Scientist: The target is a homeodomain phBC6A51-type domain-containing protein: MTRTDRHKKAMIEALNKNLGVITLACKEVGICRQTHYDWYKEDEKYRKAVDDVENIALDFAESMLHRRIKEGDTTAIIFYLKTKGKKRGYIERQELEHSGKDIIIEFKE

The starting minibinder is: DDDDDDEKIVLIFDFRNGIITLLVNGDTILTIDNKEEARRAYKDPDRLAVFLVLALEALDEYRKKLKKKKKKKKQ

Folding the sequences together gives this model.
Amino acid sequence: MTRTDRHKKAMIEALNKNLGVITLACKEVGICRQTHYDWYKEDEKYRKAVDDVENIALDFAESMLHRRIKEGDTTAIIFYLKTKGKKRGYIERQELEHSGKDIIIEFKE
Amino acid sequence: DDDDDDEKIVLIFDFRNGIITLLVNGDTILTIDNKEEARRAYKDPDRLAVFLVLALEALDEYRKKLKKKKKKKKQ
Repeated sequence: MTRTDRHKKAMIEALNKNLGVITLACKEVGICRQTHYDWYKEDEKYRKAVDDVENIALDFAESMLHRRIKEGDTTAIIFYLKTKGKKRGYIERQELEHSGKDIIIEFKE
Repeated sequence: DDDDDDEKIVLIFDFRNGIITLLVNGDTILTIDNKEEARRAYKDPDRLAVFLVLALEALDEYRKKLKKKKKKKKQ
């Protein structure tokens, strides 16, 4: 195994650990983001592995959010309602104001 | 009741500058500085779930650190 092959393997492992977030994985492995993007563009096997991690991470994140919501995690409930749930958020205003927590989500475009 | 102190949690998605920040009581506990990853989340709301889970996990670690500090003070 070459040094590059070891770094690619470490990057895939770091991506799995960090839910597919490239910035966090690069920081953990000690490579720059451009190196990751060069590999993604030029190495089909690496690209497929990265894409697989991203798809699994999305499914896992959704499961984790639902689990925390079922457990009554107020922070998770509010995060979900203010981001993904605004079409379905008919109790969002009242529960947020009476939760006893001050949770603010800002979107800056 | 006794450990239900007020937490001010601010999660900022700055898509223009590519920065995602989690603050708890004014302390920055998570920063993701990558315009491309932020751009993807802006275009695909399902990718926000990933950042929400990462924020929740960072919050868990912050709370664990606070409990350890309280134990050390007690000793």

Where do they meet?

Colleague: The binder's first strand pairs with the target's strand from D102 to K108. Its second helix lies against target L19, V21, L58, A61 and F79, while its third strand and first helix reach target T23, R33 and Y37. Every structure and outcome here is computed, with no lab measurement behind it. Each mutant is compared with the parent sequence, meaning the best design so far.

Scientist: The first mutant has I12R and L54I. Binder I12 rests on target K108, and L54 on target L19 and V21. Can I order it without worrying about losing binding?

Colleague: No, predicted binding drops. R12 trades K108 for a salt bridge with target E106, while I54 keeps both partners and adds target L24. Those added contacts don't explain the decline, and either change could be responsible.

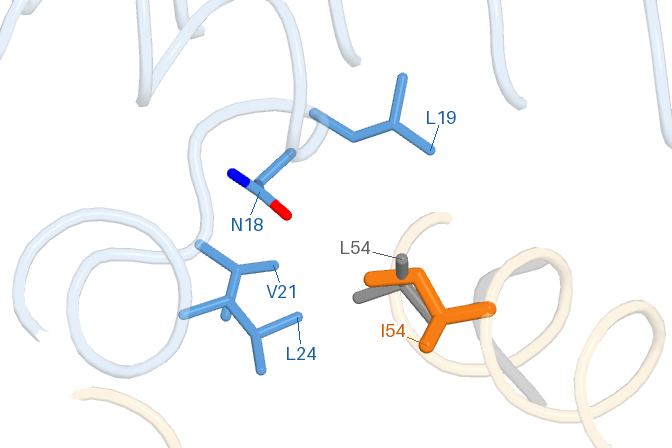
Binder L54I near target N18, L19, V21 and L24, with the old side chain gray, the new one orange and target residues blue. These views use one predicted model apiece and draw its polar contacts as dashes; a bond that most other predictions lack is treated as absent in the text.

Scientist: Next come T31M and D46R. Binder T31 has no steady contact, and D46 forms a salt bridge with target K84. Would skipping this mutant mean missing a better binder?

Colleague: Yes, it is predicted to bind better and becomes the parent sequence. M31 makes no steady contact either, but R46 lies against target L58 and pairs with D59. Arginine's long chain and positive tip may suit those neighbors, though neither change is tested alone.

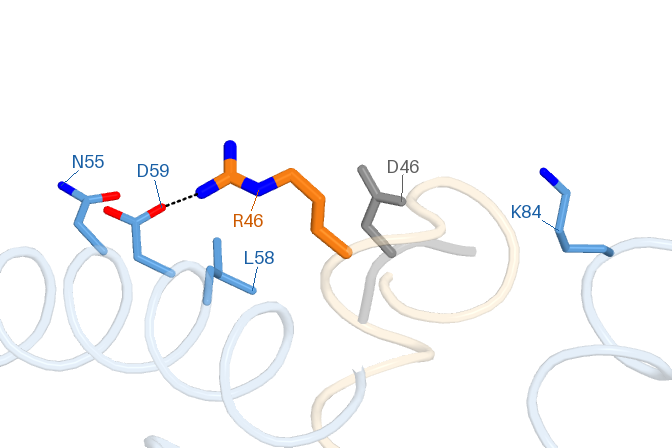
Binder D46R with target N55, L58, D59 and K84.

Scientist: Binder V50 sits against target L19, L58 and A61, and E57 grazes target R68. Are V50L and E57Q likely to reinforce the interaction?

Colleague: No, the prediction is that they undermine it. L50 adds target A57, Q57 only brushes target L19 and F60, and the binder's first strand loses its hold on target D102. Leucine may crowd the site, but removing the charge at 57 could also matter.

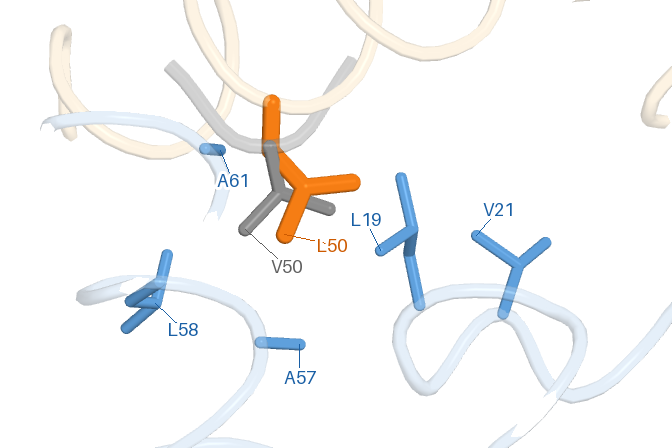
Binder V50L with target L19, V21, A57, L58 and A61.

Scientist: Binder F13 touches target I105 and F107, with backbone hydrogen bonds to E106 and K108. Is F13L beneficial, detrimental or neutral?

Colleague: Neutral, as modelled. Leucine loses I105 but keeps F107 and the backbone bonds, so a smaller hydrophobic side chain seems adequate here.

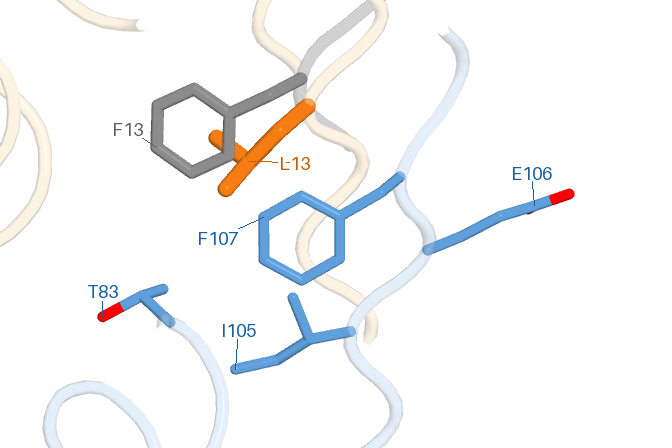
Binder F13L with target T83, I105, E106 and F107.

Scientist: Take V50W, again at the valine against target L19, L58 and A61. True or false: it binds less well than the parent sequence.

Colleague: True, and the predicted loss is large. Tryptophan keeps only A61, and binder I32 comes away from target V21, T23 and L24. The bulky ring probably pushes the surfaces apart, which fits the suspected crowding by leucine.

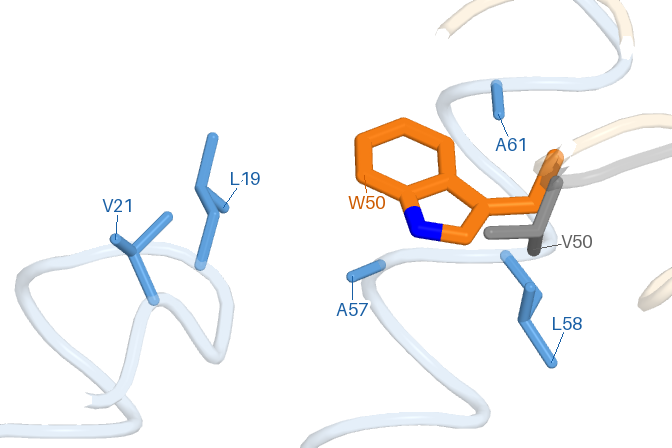
Binder V50W with target L19, V21, A57, L58 and A61.

Scientist: Binder K8 touches target D102, and E36 skims target Y37. Can I order K8T with E36L and keep binding?

Colleague: Yes, binding is expected to hold steady. T8 still meets D102, and L36 settles against Y37. That added hydrophobic contact brings no evident gain, so the parent sequence stays.

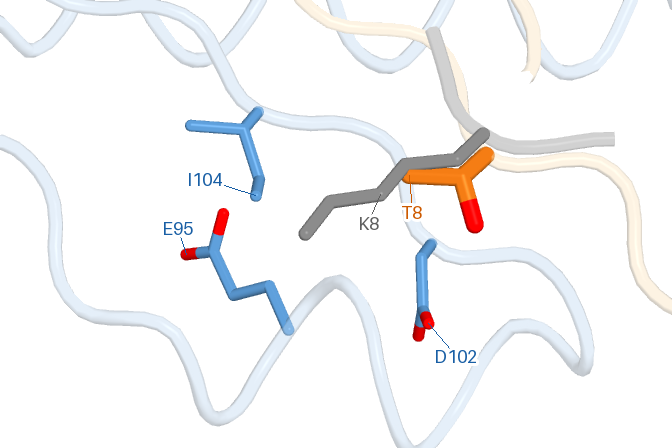
Binder K8T with target E95, D102 and I104.

Scientist: I'm tempted to drop E36D, which shortens that same glutamate beside target Y37. Would I miss a better binder?

Colleague: No, computed binding is about the same. Aspartate also makes only a glancing contact, suggesting that position 36 contributes little.

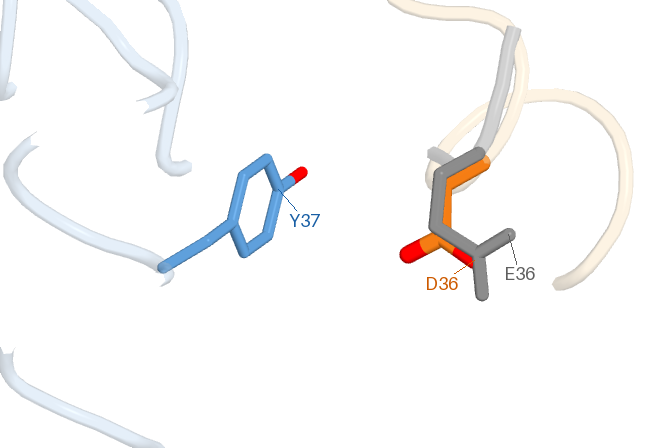
Binder E36D with target Y37.

Scientist: Binder N34 hydrogen-bonds to target T23 and Y37 and touches R33. Would N34D strengthen the interaction?

Colleague: No, the prediction leaves it as is. Aspartate gains a salt bridge with R33 and keeps the Y37 bond, but loses the T23 bond. The gain and loss may cancel.

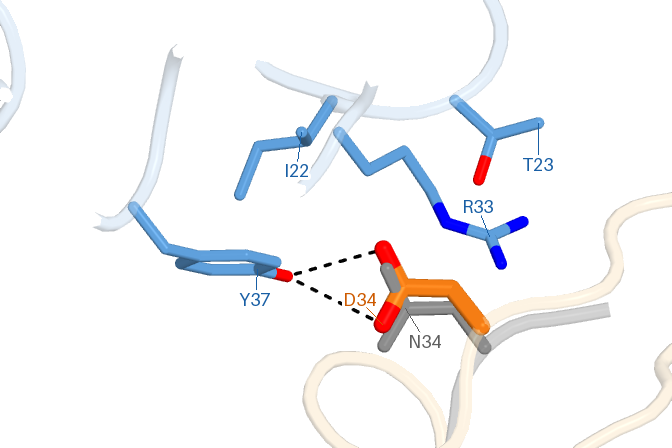
Binder N34D with target I22, T23, R33 and Y37.

Scientist: Binder I32 lies against target V21, T23 and L24. Choose a label for I32V: beneficial, detrimental or neutral.

Colleague: Beneficial in the prediction, so V32 joins M31 and R46 in the parent sequence. Valine touches the same residues, so the contacts don't explain the gain. Being one carbon smaller, it may simply fit more comfortably.

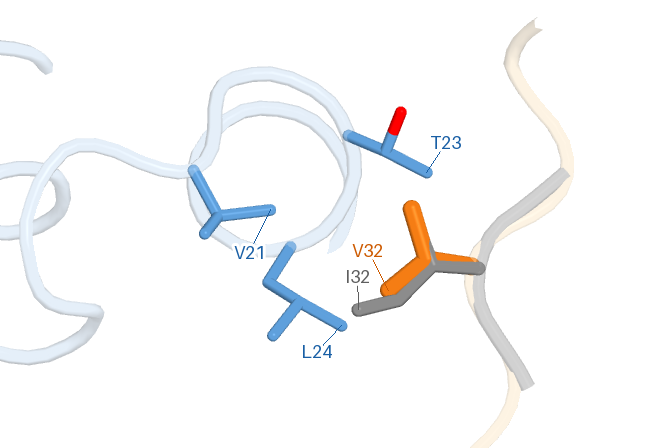
Binder I32V with target V21, T23 and L24.

Scientist: Now F13L on this parent sequence, where the ring still meets target I105 and F107. True or false: binding weakens.

Colleague: False, it is predicted to bind just as well. Leucine again keeps F107 and the backbone bonds, which seem sufficient, though I105 is lost and binder I12 leaves target K108.

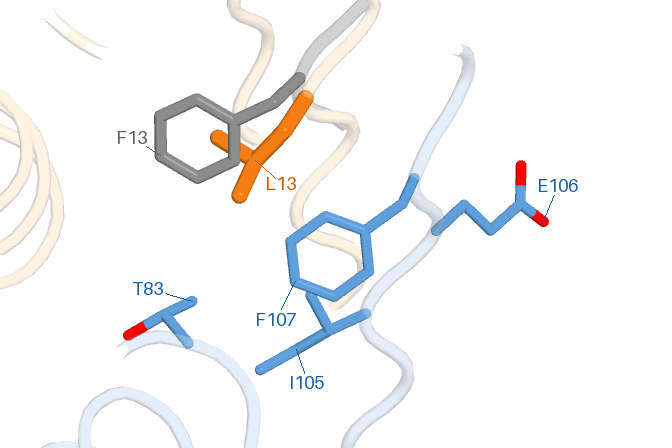
Binder F13L with target T83, I105, E106 and F107.

Scientist: Binder R16 makes a backbone hydrogen bond with target K108, and L54 covers target L19 and V21. Is R16H with L54M safe to order?

Colleague: No, expected binding falls sharply. H16 touches target E109 but loses the backbone bond, and M54 has no steady contact. Flexible methionine may cover that hydrophobic patch poorly, but the weakened strand end could share the blame.

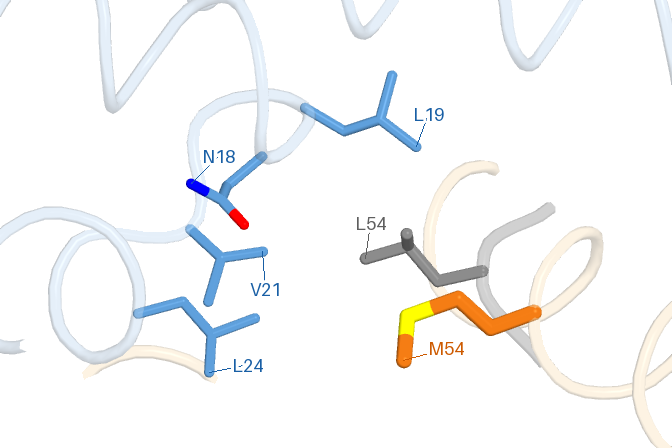
Binder L54M with target N18, L19, V21 and L24.

Scientist: Consider L11T with F13Q. Binder L11 touches target F79, F13 touches I105 and F107, and their backbones bond to target I104, E106 and K108. Would dropping this mutant cost me a better binder?

Colleague: No, drop it, as predicted binding is far worse. T11 only grazes I104, Q13 has no steady contact, and both lose their backbone bonds. Binder I9 also loses target D102 and I103. The strand pairing probably depends on hydrophobic side chains, which these more polar ones replace poorly, though their separate effects are unknown.

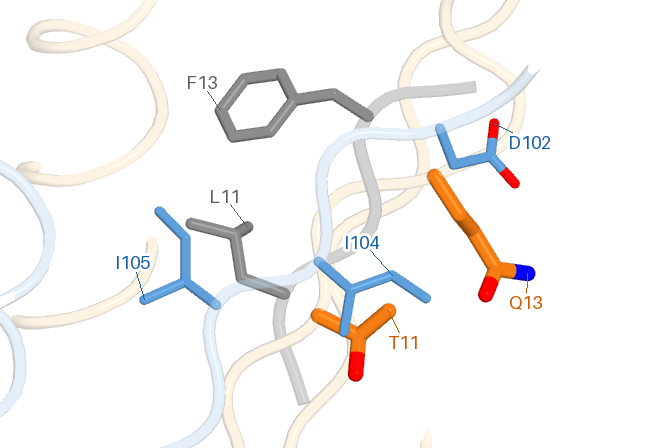
Binder L11T and F13Q with target D102, I104 and I105, the old binder laid onto the new pose.

Scientist: Binder K8 rests on target D102, and Y42 on target E109. Are K8R and Y42I likely to reinforce binding?

Colleague: No, they are predicted to weaken it. R8 gains a salt bridge with D102, while I42 makes no steady contact. Isoleucine lacks tyrosine's reach and hydroxyl, so losing E109 is a plausible but unproven cause.

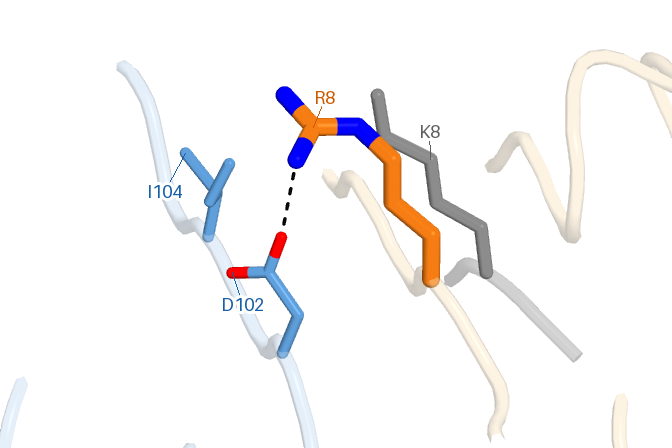
Binder K8R with target D102 and I104.

Scientist: K8E reverses the charge of that lysine beside target D102. Beneficial, detrimental or neutral?

Colleague: Neutral, by the prediction. Glutamate still touches D102 despite their like charges. Charge seems to matter little here, which points further toward Y42I in the previous mutant.

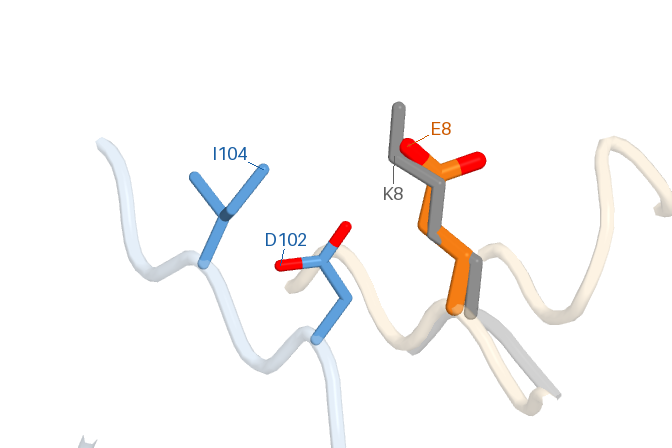
Binder K8E with target D102 and I104.

Scientist: Binder V10 sits on target I104. True or false: V10W binds less well than the parent sequence.

Colleague: False, modelled binding is about equal. Tryptophan keeps I104 and adds a hydrogen bond to target E106, while binder K8 loses target D102. This face of the strand apparently has room for bulk without rewarding it.

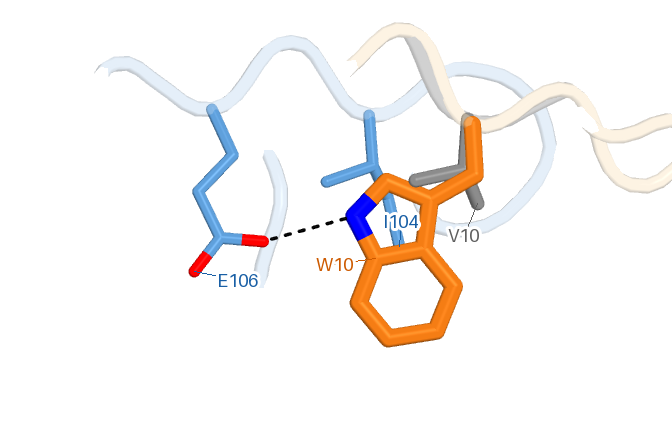
Binder V10W with target I104 and E106.

Scientist: Binder A49 only just reaches target A61 and L65. Can I order A49T without fear of losing binding?

Colleague: Yes, binding is predicted to improve, and T49 enters the parent sequence. Threonine fits against target A61, E62 and L65 and hydrogen-bonds to E62 and K84. Its methyl group probably fills spare space while its hydroxyl serves the charged neighbors.

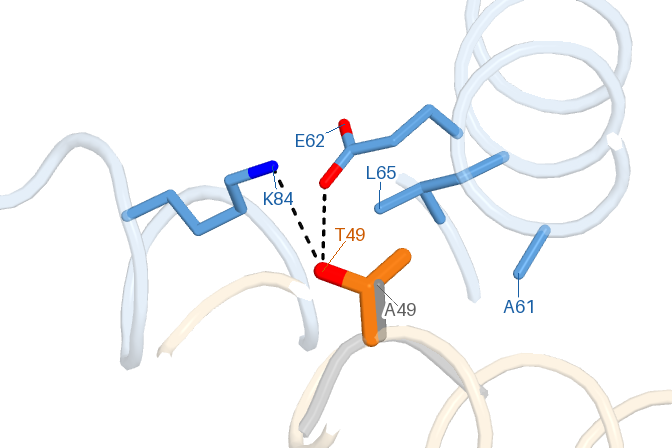
Binder A49T with target A61, E62, L65 and K84.

Scientist: K8E comes up on this parent sequence too, with the lysine still against target D102. Would skipping it mean missing a better binder?

Colleague: No, expected binding is about the same. Glutamate now only brushes target D102 and I104, again suggesting that this side chain carries little weight.

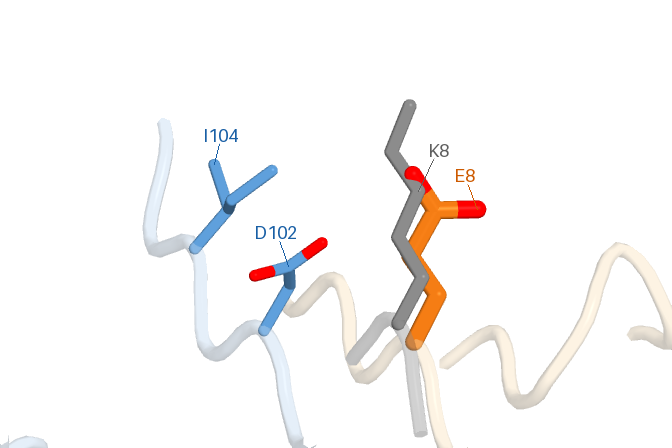
Binder K8E with target D102 and I104.

Scientist: What about F13L with N34D? Binder F13 touches target I105 and F107, and N34 hydrogen-bonds to target T23 and Y37. Is the interaction likely to be reinforced?

Colleague: No, it is predicted to be undermined, although each change was neutral alone on earlier parent sequences. D34 keeps both bonds and adds a salt bridge with target R33. However, L13 loses I105, and binder I12, E37 and L48 each lose a contact. Small costs may add up, or the changes may suit this parent sequence less well.

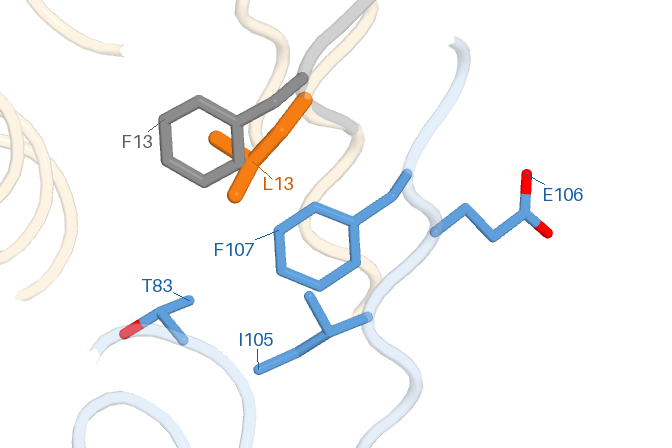
Binder F13L with target T83, I105, E106 and F107.

Scientist: So which design comes out best?

Colleague: The one carrying T31M, I32V, D46R and A49T, with a confidently modelled interface and far better predicted binding than the start: DDDDDDEKIVLIFDFRNGIITLLVNGDTILMVDNKEEARRAYKDPRRLTVFLVLALEALDEYRKKLKKKKKKKKQ

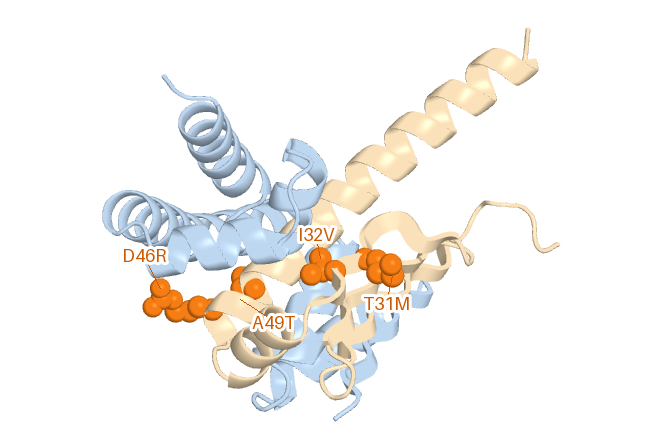
The final complex, with the target pale blue, the binder pale orange and side chains that differ from the start as orange spheres.

Scientist: And what does this target want from a binder?

Colleague: The predictions favor a strand paired with target D102 to K108, with hydrophobic side chains at binder 9, 11 and 13 against target F79, I103, I105 and F107. They also favor a close-fitting hydrophobic helix face, with binder V50, V53 and L54 over the patch around target L19, and L52 and L56 on target F79.

Valine is preferred at binder 32, and threonine at 49, where hydrophobic and charged target residues meet. R46 arrives with M31 and is worth retaining, though its salt bridge is absent from the final model. Binder 8, 10 and 36 are fairly tolerant.

The predictions argue against bulk at 50, polar replacements at 11 and 13 together, and combining neutral changes unchecked. Less certainly, they favor keeping binder R16, Y42 and L54, each replaced only alongside another change. An added salt bridge is no assurance of better predicted binding, and a snug fit appears to count for more.